# A minibinder against Sanguibacter pyridoxamine 5'-phosphate oxidase

The target is pyridoxamine 5'-phosphate oxidase from Sanguibacter: MVHSAPAHDPGRSGVSWGTFVREAPDLADQVRERFEAHSQHVLATLTIIGSPRVSGASVGWWRDELWIAAPPGSHKARDLRADARLALHSNPGDGTVGDARVGGLAVDLVGGDARDDLLAHSGLAASTDVFLVRLRTVRSTAPVVEHGPLETSRWRSGHGAHEH

The starting design is a 69-residue minibinder: MEKEIELTLEYDPALSGLENAERWADRLAEAQKRNPEIGDAVAAELDKAEEQGLFDKTFTIRVEVPERS

Computed backbone of the complex, before any changes:
């Protein structure tokens, strides 16, 4: 990216998984590995009055998108429709390989061919609520050397690394 | 045999609701590393805490997990 500001502000709107992969391919591989290692993770959302909520969540990939699945009528689905801000934290398992956290915005995938294709491709029930993630921040931990301590890597959409 | 694990979820009013929720998620994930079977018990206690209106303040939950030999 040229140092001049982009035409839109991805720092506020976040980026697709595909854009994240292009910007930070090694970090994206780590994040995907962490979320694919377990079937359920932690989702952080905001209640209608702005209080924090945490819940379990299933995630997956479809085309260049990271998605979150929610039962219809669930608290998490209602939260995300009222305030799209979210964070995901991967299930750390036994803690030896590290974990990942994603902060971003939910895009409610309502109706139409895209939703139908995602549901069919992912094996999700037709009534499932699906939200695409626009990534704003990522944190991942991993051992840099075999059996060594975990080291933290971070990424932010529209980050100031190109501003100075 | 079971043991009781105590988790304090800190609410900082200087932080946004989402920032507090992210910190809660981190705390729960750390507890899960040390107690892999804690997840369902924590979820149940958080449901109770929400019903009690505790999500805008610091509170402690107590969960029982199988003790590892």
């Amino acid at each position: 990216m040229v140092h001049s500001a982009p035409a839109h502000d991805p720092g506020r709107s976040g980026v697709s998984w595909g854009t994240f992969v292009r910007e930070a391919p090694d970090l994206a591989d780590q994040v995907r590995e962490r979320f694919e290692a377990h079937s359920q993770h932690v989702l952080a959302t905001l209640t209608i009055i702005g209080s924090p909520r945490v819940s379990g969540a299933s995630v997956g990939w479809w085309r260049d998108e990271l998605w979150i699945a929610a039962p219809p009528g669930s608290h998490k689905a209602r939260d995300l429709r009222a305030d799209a801000r979210l964070a995901l934290h991967s299930n750390p398992g036994d803690g030896t390989v590290g974990d990942a956290r994603v902060g971003g915005l939910a895009v409610d995938l309502v109706g139409g061919d895209a939703r139908d294709d995602l549901l069919a491709h992912s094996g999700l029930a037709a009534s499932t609520d699906v939200f695409l993630v626009r990534l704003r921040t990522v944190r991942s931990t991993a051992p840099v050397v075999e059996h060594g301590p975990l080291e933290t890597s971070r990424w932010r959409s529209g980050h100031g690394a190109h501003e100075h | 045999m079971e043991k009781e694990i105590e988790l304090t979820l800190e609410y900082d009013p200087a932080l946004s609701g989402l920032e507090n929720a992210e910190r809660w998620a981190d705390r729960l994930a750390e507890a899960q590393k040390r107690n892999p079977e804690i997840g369902d018990a924590v979820a149940a206690e958080l449901d109770k805490a929400e019903e009690q209106g505790l999500f805008d303040k610091t509170f402690t939950i107590r969960v029982e997990v199988p003790e590892r030999s």

The site on the target is a surface of β-strands bearing the nonpolar residues V42, A44, L46, P52, V54 and A87. Around them lie H89, the charged R53 and R101, and a loop running from S90 to G95. The binder lays its first helix across this surface, with further contacts from its second helix and loops. All structures and outcomes here come from computed predictions, not measurements.

## A29E and K33N

In the binder's first helix, A29 rests on the target's H89 and P92, and K33 on its P92 and G95. Predicted binding strength for the A29E/K33N mutant is lower than for the starting design. No reliable binding arrangement emerges, so contacts cannot explain the loss, although a charge may be poorly tolerated at position 29.

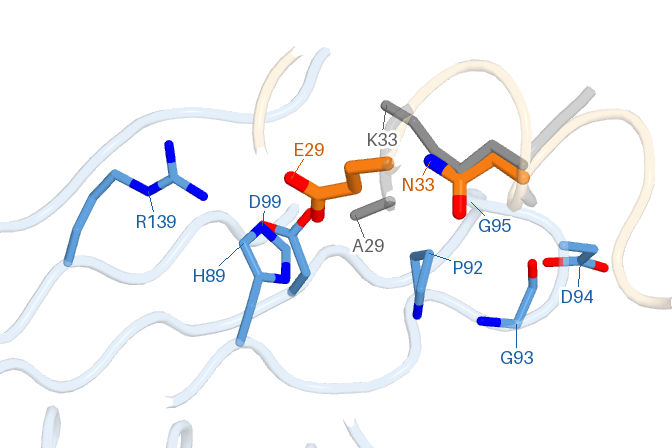
A29E and K33N overlaid on the earlier pose near target H89, P92 and G95, with old side chains gray, new ones orange and target residues blue. Here and below, any dashes link polar atoms that lie close in one sampled model; some don't hold up in repeat predictions, and the text doesn't count them.

## A21V and E22V

This mutant puts two valines into the first helix, where A21 touches the target's A44 and P52, and E22 its A87. The pair is a predicted loser for binding, and its placement is uncertain. Valine branches close to the backbone and favors helices less than either original residue, which may contribute.

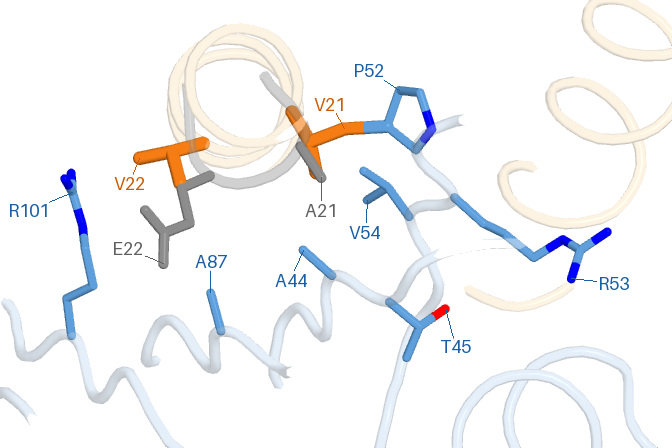
A21V and E22V beside target A44, P52 and A87.

## L18K and E22Y

Lysine replaces binder L18, which lies against the target's L46, R85 and L86, and tyrosine replaces E22 beside the target's A87. Modelled affinity decreases relative to the starting design. The complex is too uncertain to interpret, but lysine plausibly substitutes poorly for leucine's nonpolar packing.

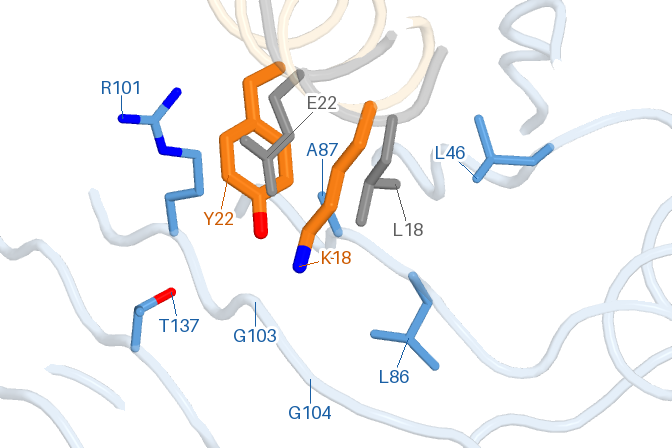
L18K and E22Y near target L46, L86 and A87.

## L18R and K33F

Binder L18 now becomes arginine, while K33, next to the target's P92 and G95, becomes phenylalanine. Calculations indicate that the changes disfavor complex formation. They yield no dependable geometry, so repulsion between the new arginine and the target's R85 is only a conjecture.

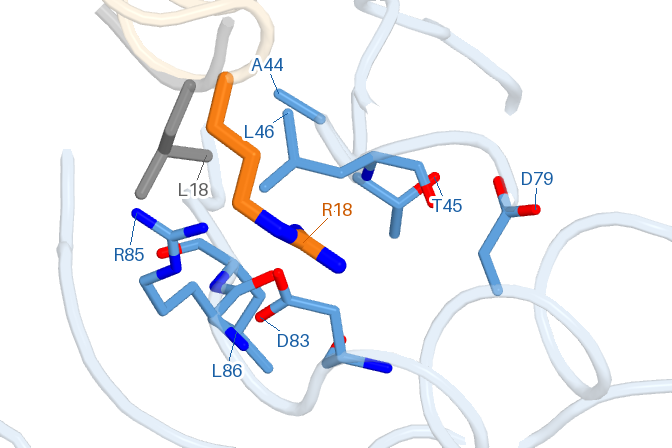
L18R overlaid on the earlier pose, near target L46, R85 and L86.

## G17L and Q32R

These changes affect marginal contacts of the first helix: G17 grazes the target's L46, G50 and P52, and Q32 its N91, P92 and G93. Computed binding seems weaker than for the starting design. The mutant finds no convincing position on the target, leaving the cause unresolved.

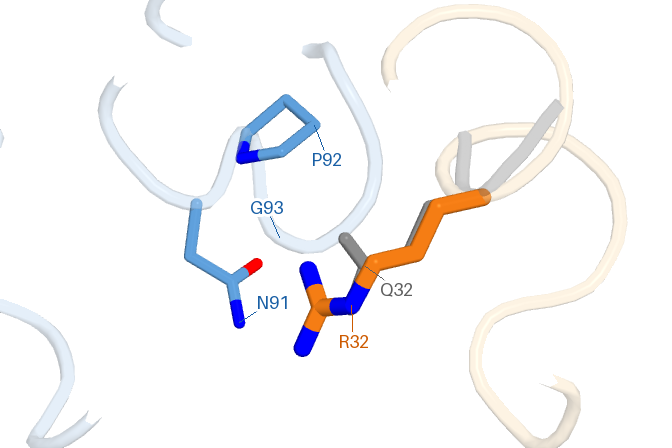
Q32R overlaid on the earlier pose, beside target N91, P92 and G93.

## A21I and F55M

Isoleucine replaces binder A21 over the target's A44 and P52, and methionine replaces F55, a loop residue lying against the target's R53. This pair loses in the prediction, so the starting design remains the best design so far. No trustworthy contacts are available, though crowding at position 21 is one possibility.

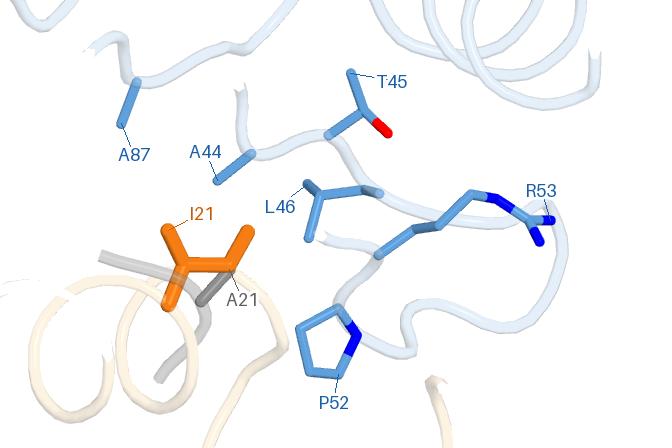
A21I near target A44, L46 and P52.

## A25M and Q52E

Binder A25, in the first helix, touches only the target's V42, while Q52 in the second helix has no lasting partner on the target. With A25M and Q52E, predicted affinity increases greatly, and both changes are carried forward.

M25 keeps the contact with the target's V42 and extends to A44, A87, L88, H89 and R101. Its flexible, nonpolar side chain probably fills space over the strands that alanine leaves empty. E52 still makes no steady contact, so methionine is the likelier cause, although neither change is tested alone. Elsewhere, binder D47 gains a salt bridge to the target's K76 and a hydrogen bond to its G56 backbone, while binder L18 and A21 lose some packing.

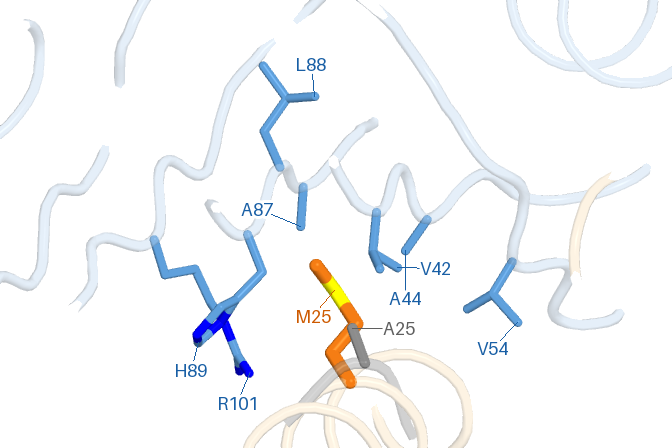
A25M among target V42, A44, A87, L88, H89 and R101.

## D26E and F55L

In the new best design so far, D26 forms a salt bridge with the target's R101, and F55 lies on its T47 and S51. Calculations indicate that D26E with F55L is roughly neutral toward complex formation, and the pair is not kept. The longer E26 reaches both R101 and R139 on the target, whereas L55 only brushes the surface. Small gains and losses may cancel.

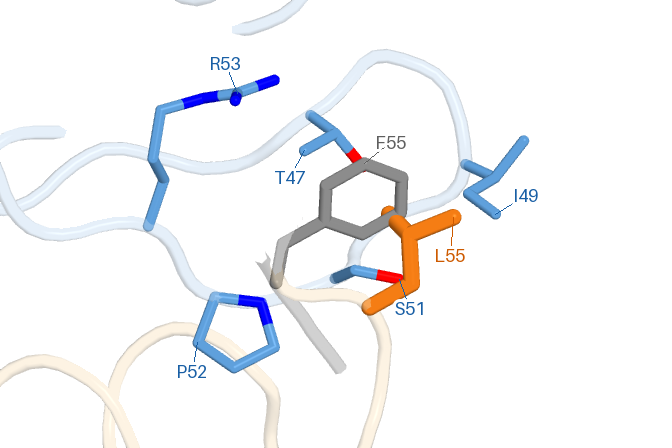
F55L beside target T47, I49 and S51.

## L18M and G39Y

Binder L18 now only skims the target's L46, and G39 in the second helix scarcely meets its N91. Predicted binding strength for the L18M/G39Y mutant is higher than for the best design so far, and both changes are retained.

M18 settles against the target's L46, R85 and L86, recovering the contacts that leucine makes in the starting design. Y39 spreads over the target's Q40, H41, V42, N91 and P92, supplying a broad ring where glycine has no side chain. Either addition, or both, could account for the gain.

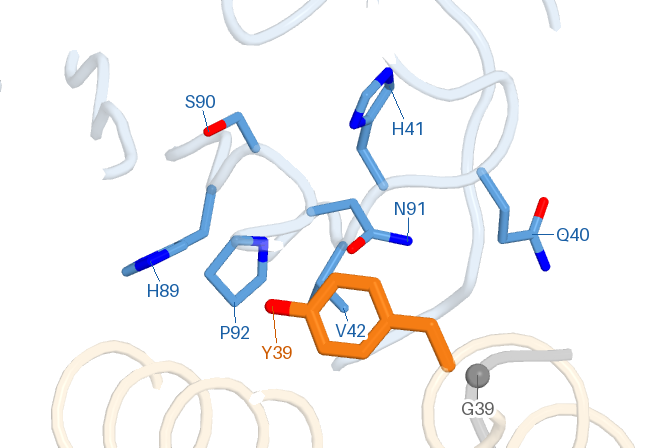
G39Y near target Q40, H41 and N91, with the old binder overlaid on the new pose.

## K33H and Y39P

Histidine replaces binder K33, which lies along the target's P92, D94 and G95, and proline replaces Y39 on the patch around the target's H41. The combination is an expected loser for binding. Of their former target partners, H33 keeps only G95 and P39 only N91. Reduced packing is a likely reason, and proline, lacking a backbone NH, may also disturb the second helix.

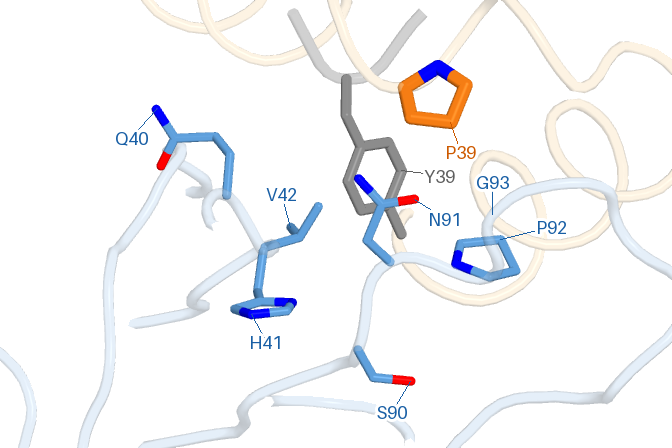
Y39P near target Q40, H41 and N91.

## A21W and D26E

Binder A21, against the target's P52, becomes tryptophan, and D26, paired with the target's R101, becomes glutamate. Modelled affinity falls sharply relative to the best design so far, with no well-defined complex. Because D26E belongs to an earlier neutral pair, suspicion falls mainly on the bulk of tryptophan.

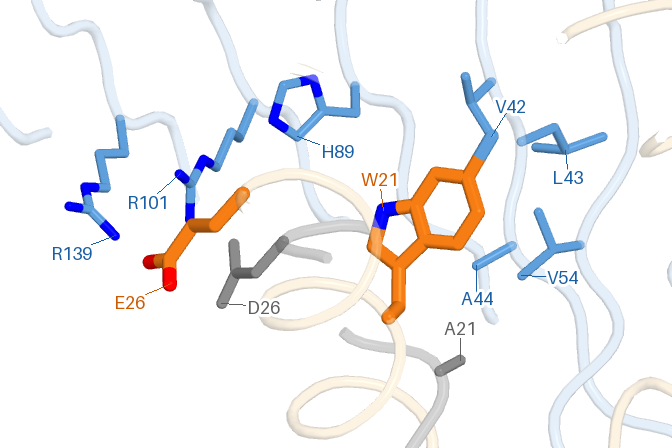
A21W and D26E with target A44, V54, R101 and R139.

## A21R and F55L

Here arginine replaces binder A21 beside the target's P52, and leucine replaces F55, which again rests on the target's R53. Calculations indicate that the pair strongly disfavors complex formation, and its contacts cannot be assigned. F55L also appears in the neutral pair, so a long, charged residue at position 21 is the more probable problem.

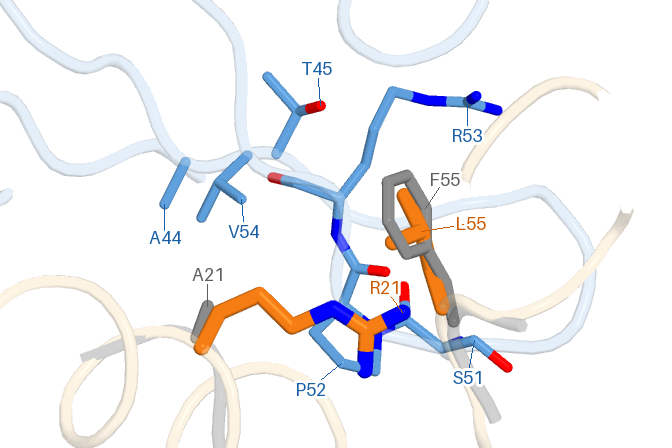
A21R and F55L overlaid on the earlier pose, near target P52 and R53.

## A21Y and F55Q

The same binder residues, facing the target's P52 and R53, become tyrosine and glutamine. Computed binding seems far weaker than for the best design so far, and the binder's placement is again unreliable. The result fits a size limit at position 21, although losing the aromatic ring at 55 may add to it.

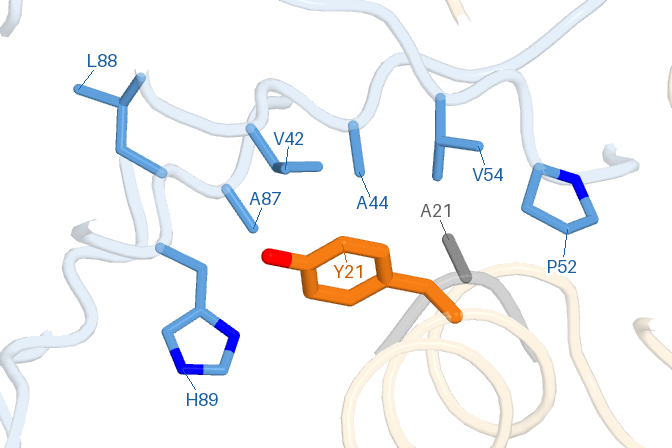
A21Y among target A44, P52, V54 and A87.

## Y11F and A21I

Binder Y11, in a loop, and A21 both touch the target's P52. This mutant removes the hydroxyl from the first and enlarges the second to isoleucine. It is a heavy loser for predicted binding.

This time the complex can be inspected. F11 meets the target's S51 and P52, and I21 its A44, T45, L46 and P52, while binder M18, L28 and K33 lose packing. The added contacts do not explain the loss, but isoleucine may prop the helix out of its preferred fit.

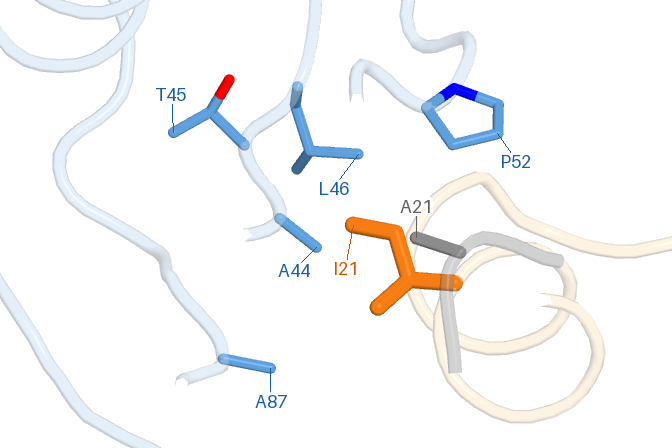
A21I against target A44, T45, L46 and P52.

## A29I and A43Q

Binder A29 sits on the target's H89 and P92, while A43 in the second helix just reaches its Q40. With A29I and A43Q, predicted affinity increases, and this mutant becomes the best design so far.

I29 keeps both partners and adds the target's V42, extending the nonpolar packing beside binder M25. Q43 forms a hydrogen bond to the backbone of the target's G56. Both interactions plausibly help, and their shares cannot be separated.

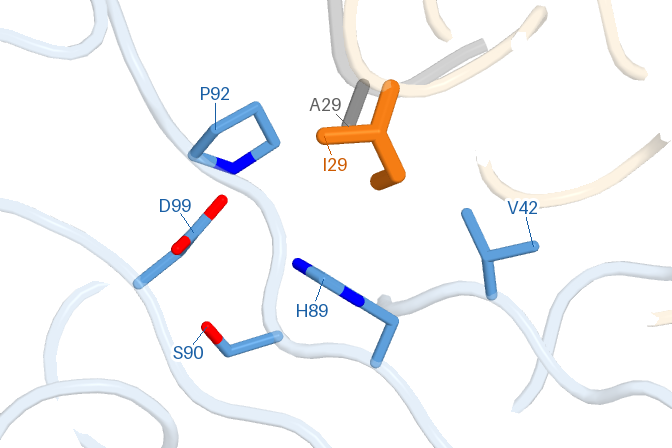
A29I with target V42, H89 and P92.

## M18W and I29Q

Tryptophan replaces binder M18 on the target's L46, R85 and L86, and glutamine replaces I29 on its V42, H89 and P92. Calculations indicate that this disfavors complex formation, and neither change is kept. W18 adds the target's T45 and A87, but Q29 retains only H89, and binder E22 loses its salt bridge to the target's R101. These losses may outweigh anything the larger ring provides.

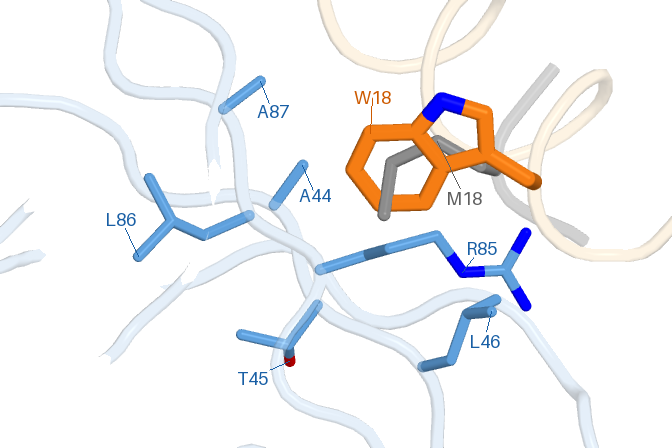
M18W beside target T45, L46, R85, L86 and A87.

## I29T and Y39A

Binder I29, on the target's V42, H89 and P92, becomes threonine. Y39, which now touches the target's Q40 and H41 and hydrogen-bonds to the H41 backbone, becomes alanine. Predicted binding strength is lower than for the best design so far. T29 loses the target's P92 and A39 makes no persistent contact, suggesting that the smaller side chains cover too little of the site.

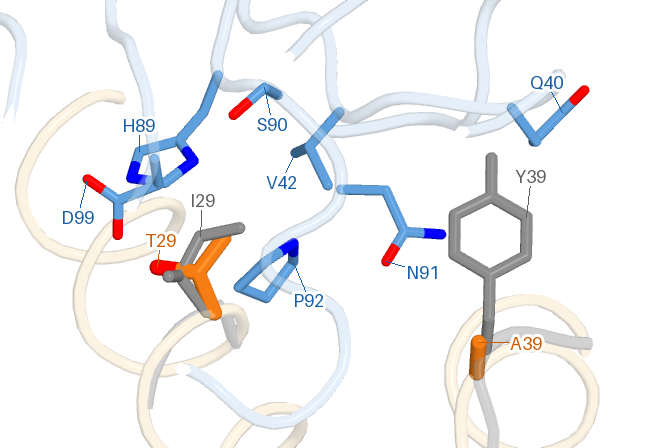
I29T and Y39A near target Q40, V42, H89 and P92.

## What the target wants from a binder

The best design overall carries L18M, A25M, A29I, G39Y, A43Q and Q52E. It has a confidently modelled interface and is predicted to bind far better than the starting design.

Its sequence is: MEKEIELTLEYDPALSGMENAERWMDRLIEAQKRNPEIYDAVQAELDKAEEEGLFDKTFTIRVEVPERS

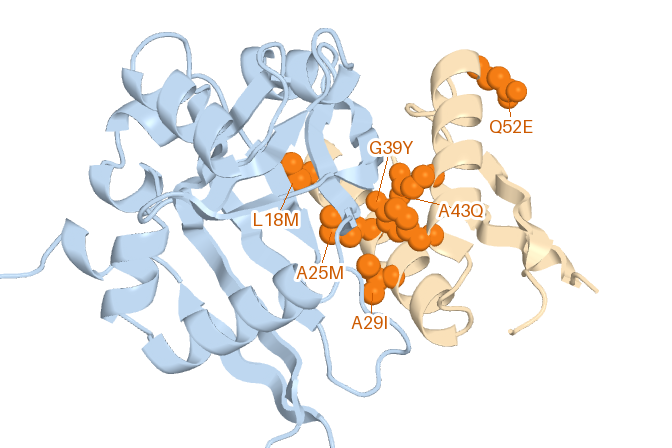
The final complex, with the target pale blue, the binder pale orange and side chains that differ from the start as orange spheres.

The predictions favor a first helix whose nonpolar side chains match the space over the target's strands. That means methionine at 25 reaching across the target's V42, A44, A87 and H89, isoleucine at 29 against its V42, H89 and P92, methionine at 18 by its L46, and a small alanine at 21 against its P52. Charged binder residues border this patch, with E22 and D26 pairing with the target's R101, K33 with its D99, and E50 with its R53. On the second helix, the favored design uses tyrosine at 39 and glutamine at 43 to hydrogen-bond to the target's backbone.

The clearest thing to avoid is enlarging binder position 21, since every mutant that does so is predicted to bind worse. The predictions also disfavor mutants with a positive charge at 18, a polar or charged residue at 29, proline or alanine in place of Y39, or a replacement for K33. Because the changes come in pairs, each of these preferences is an inference.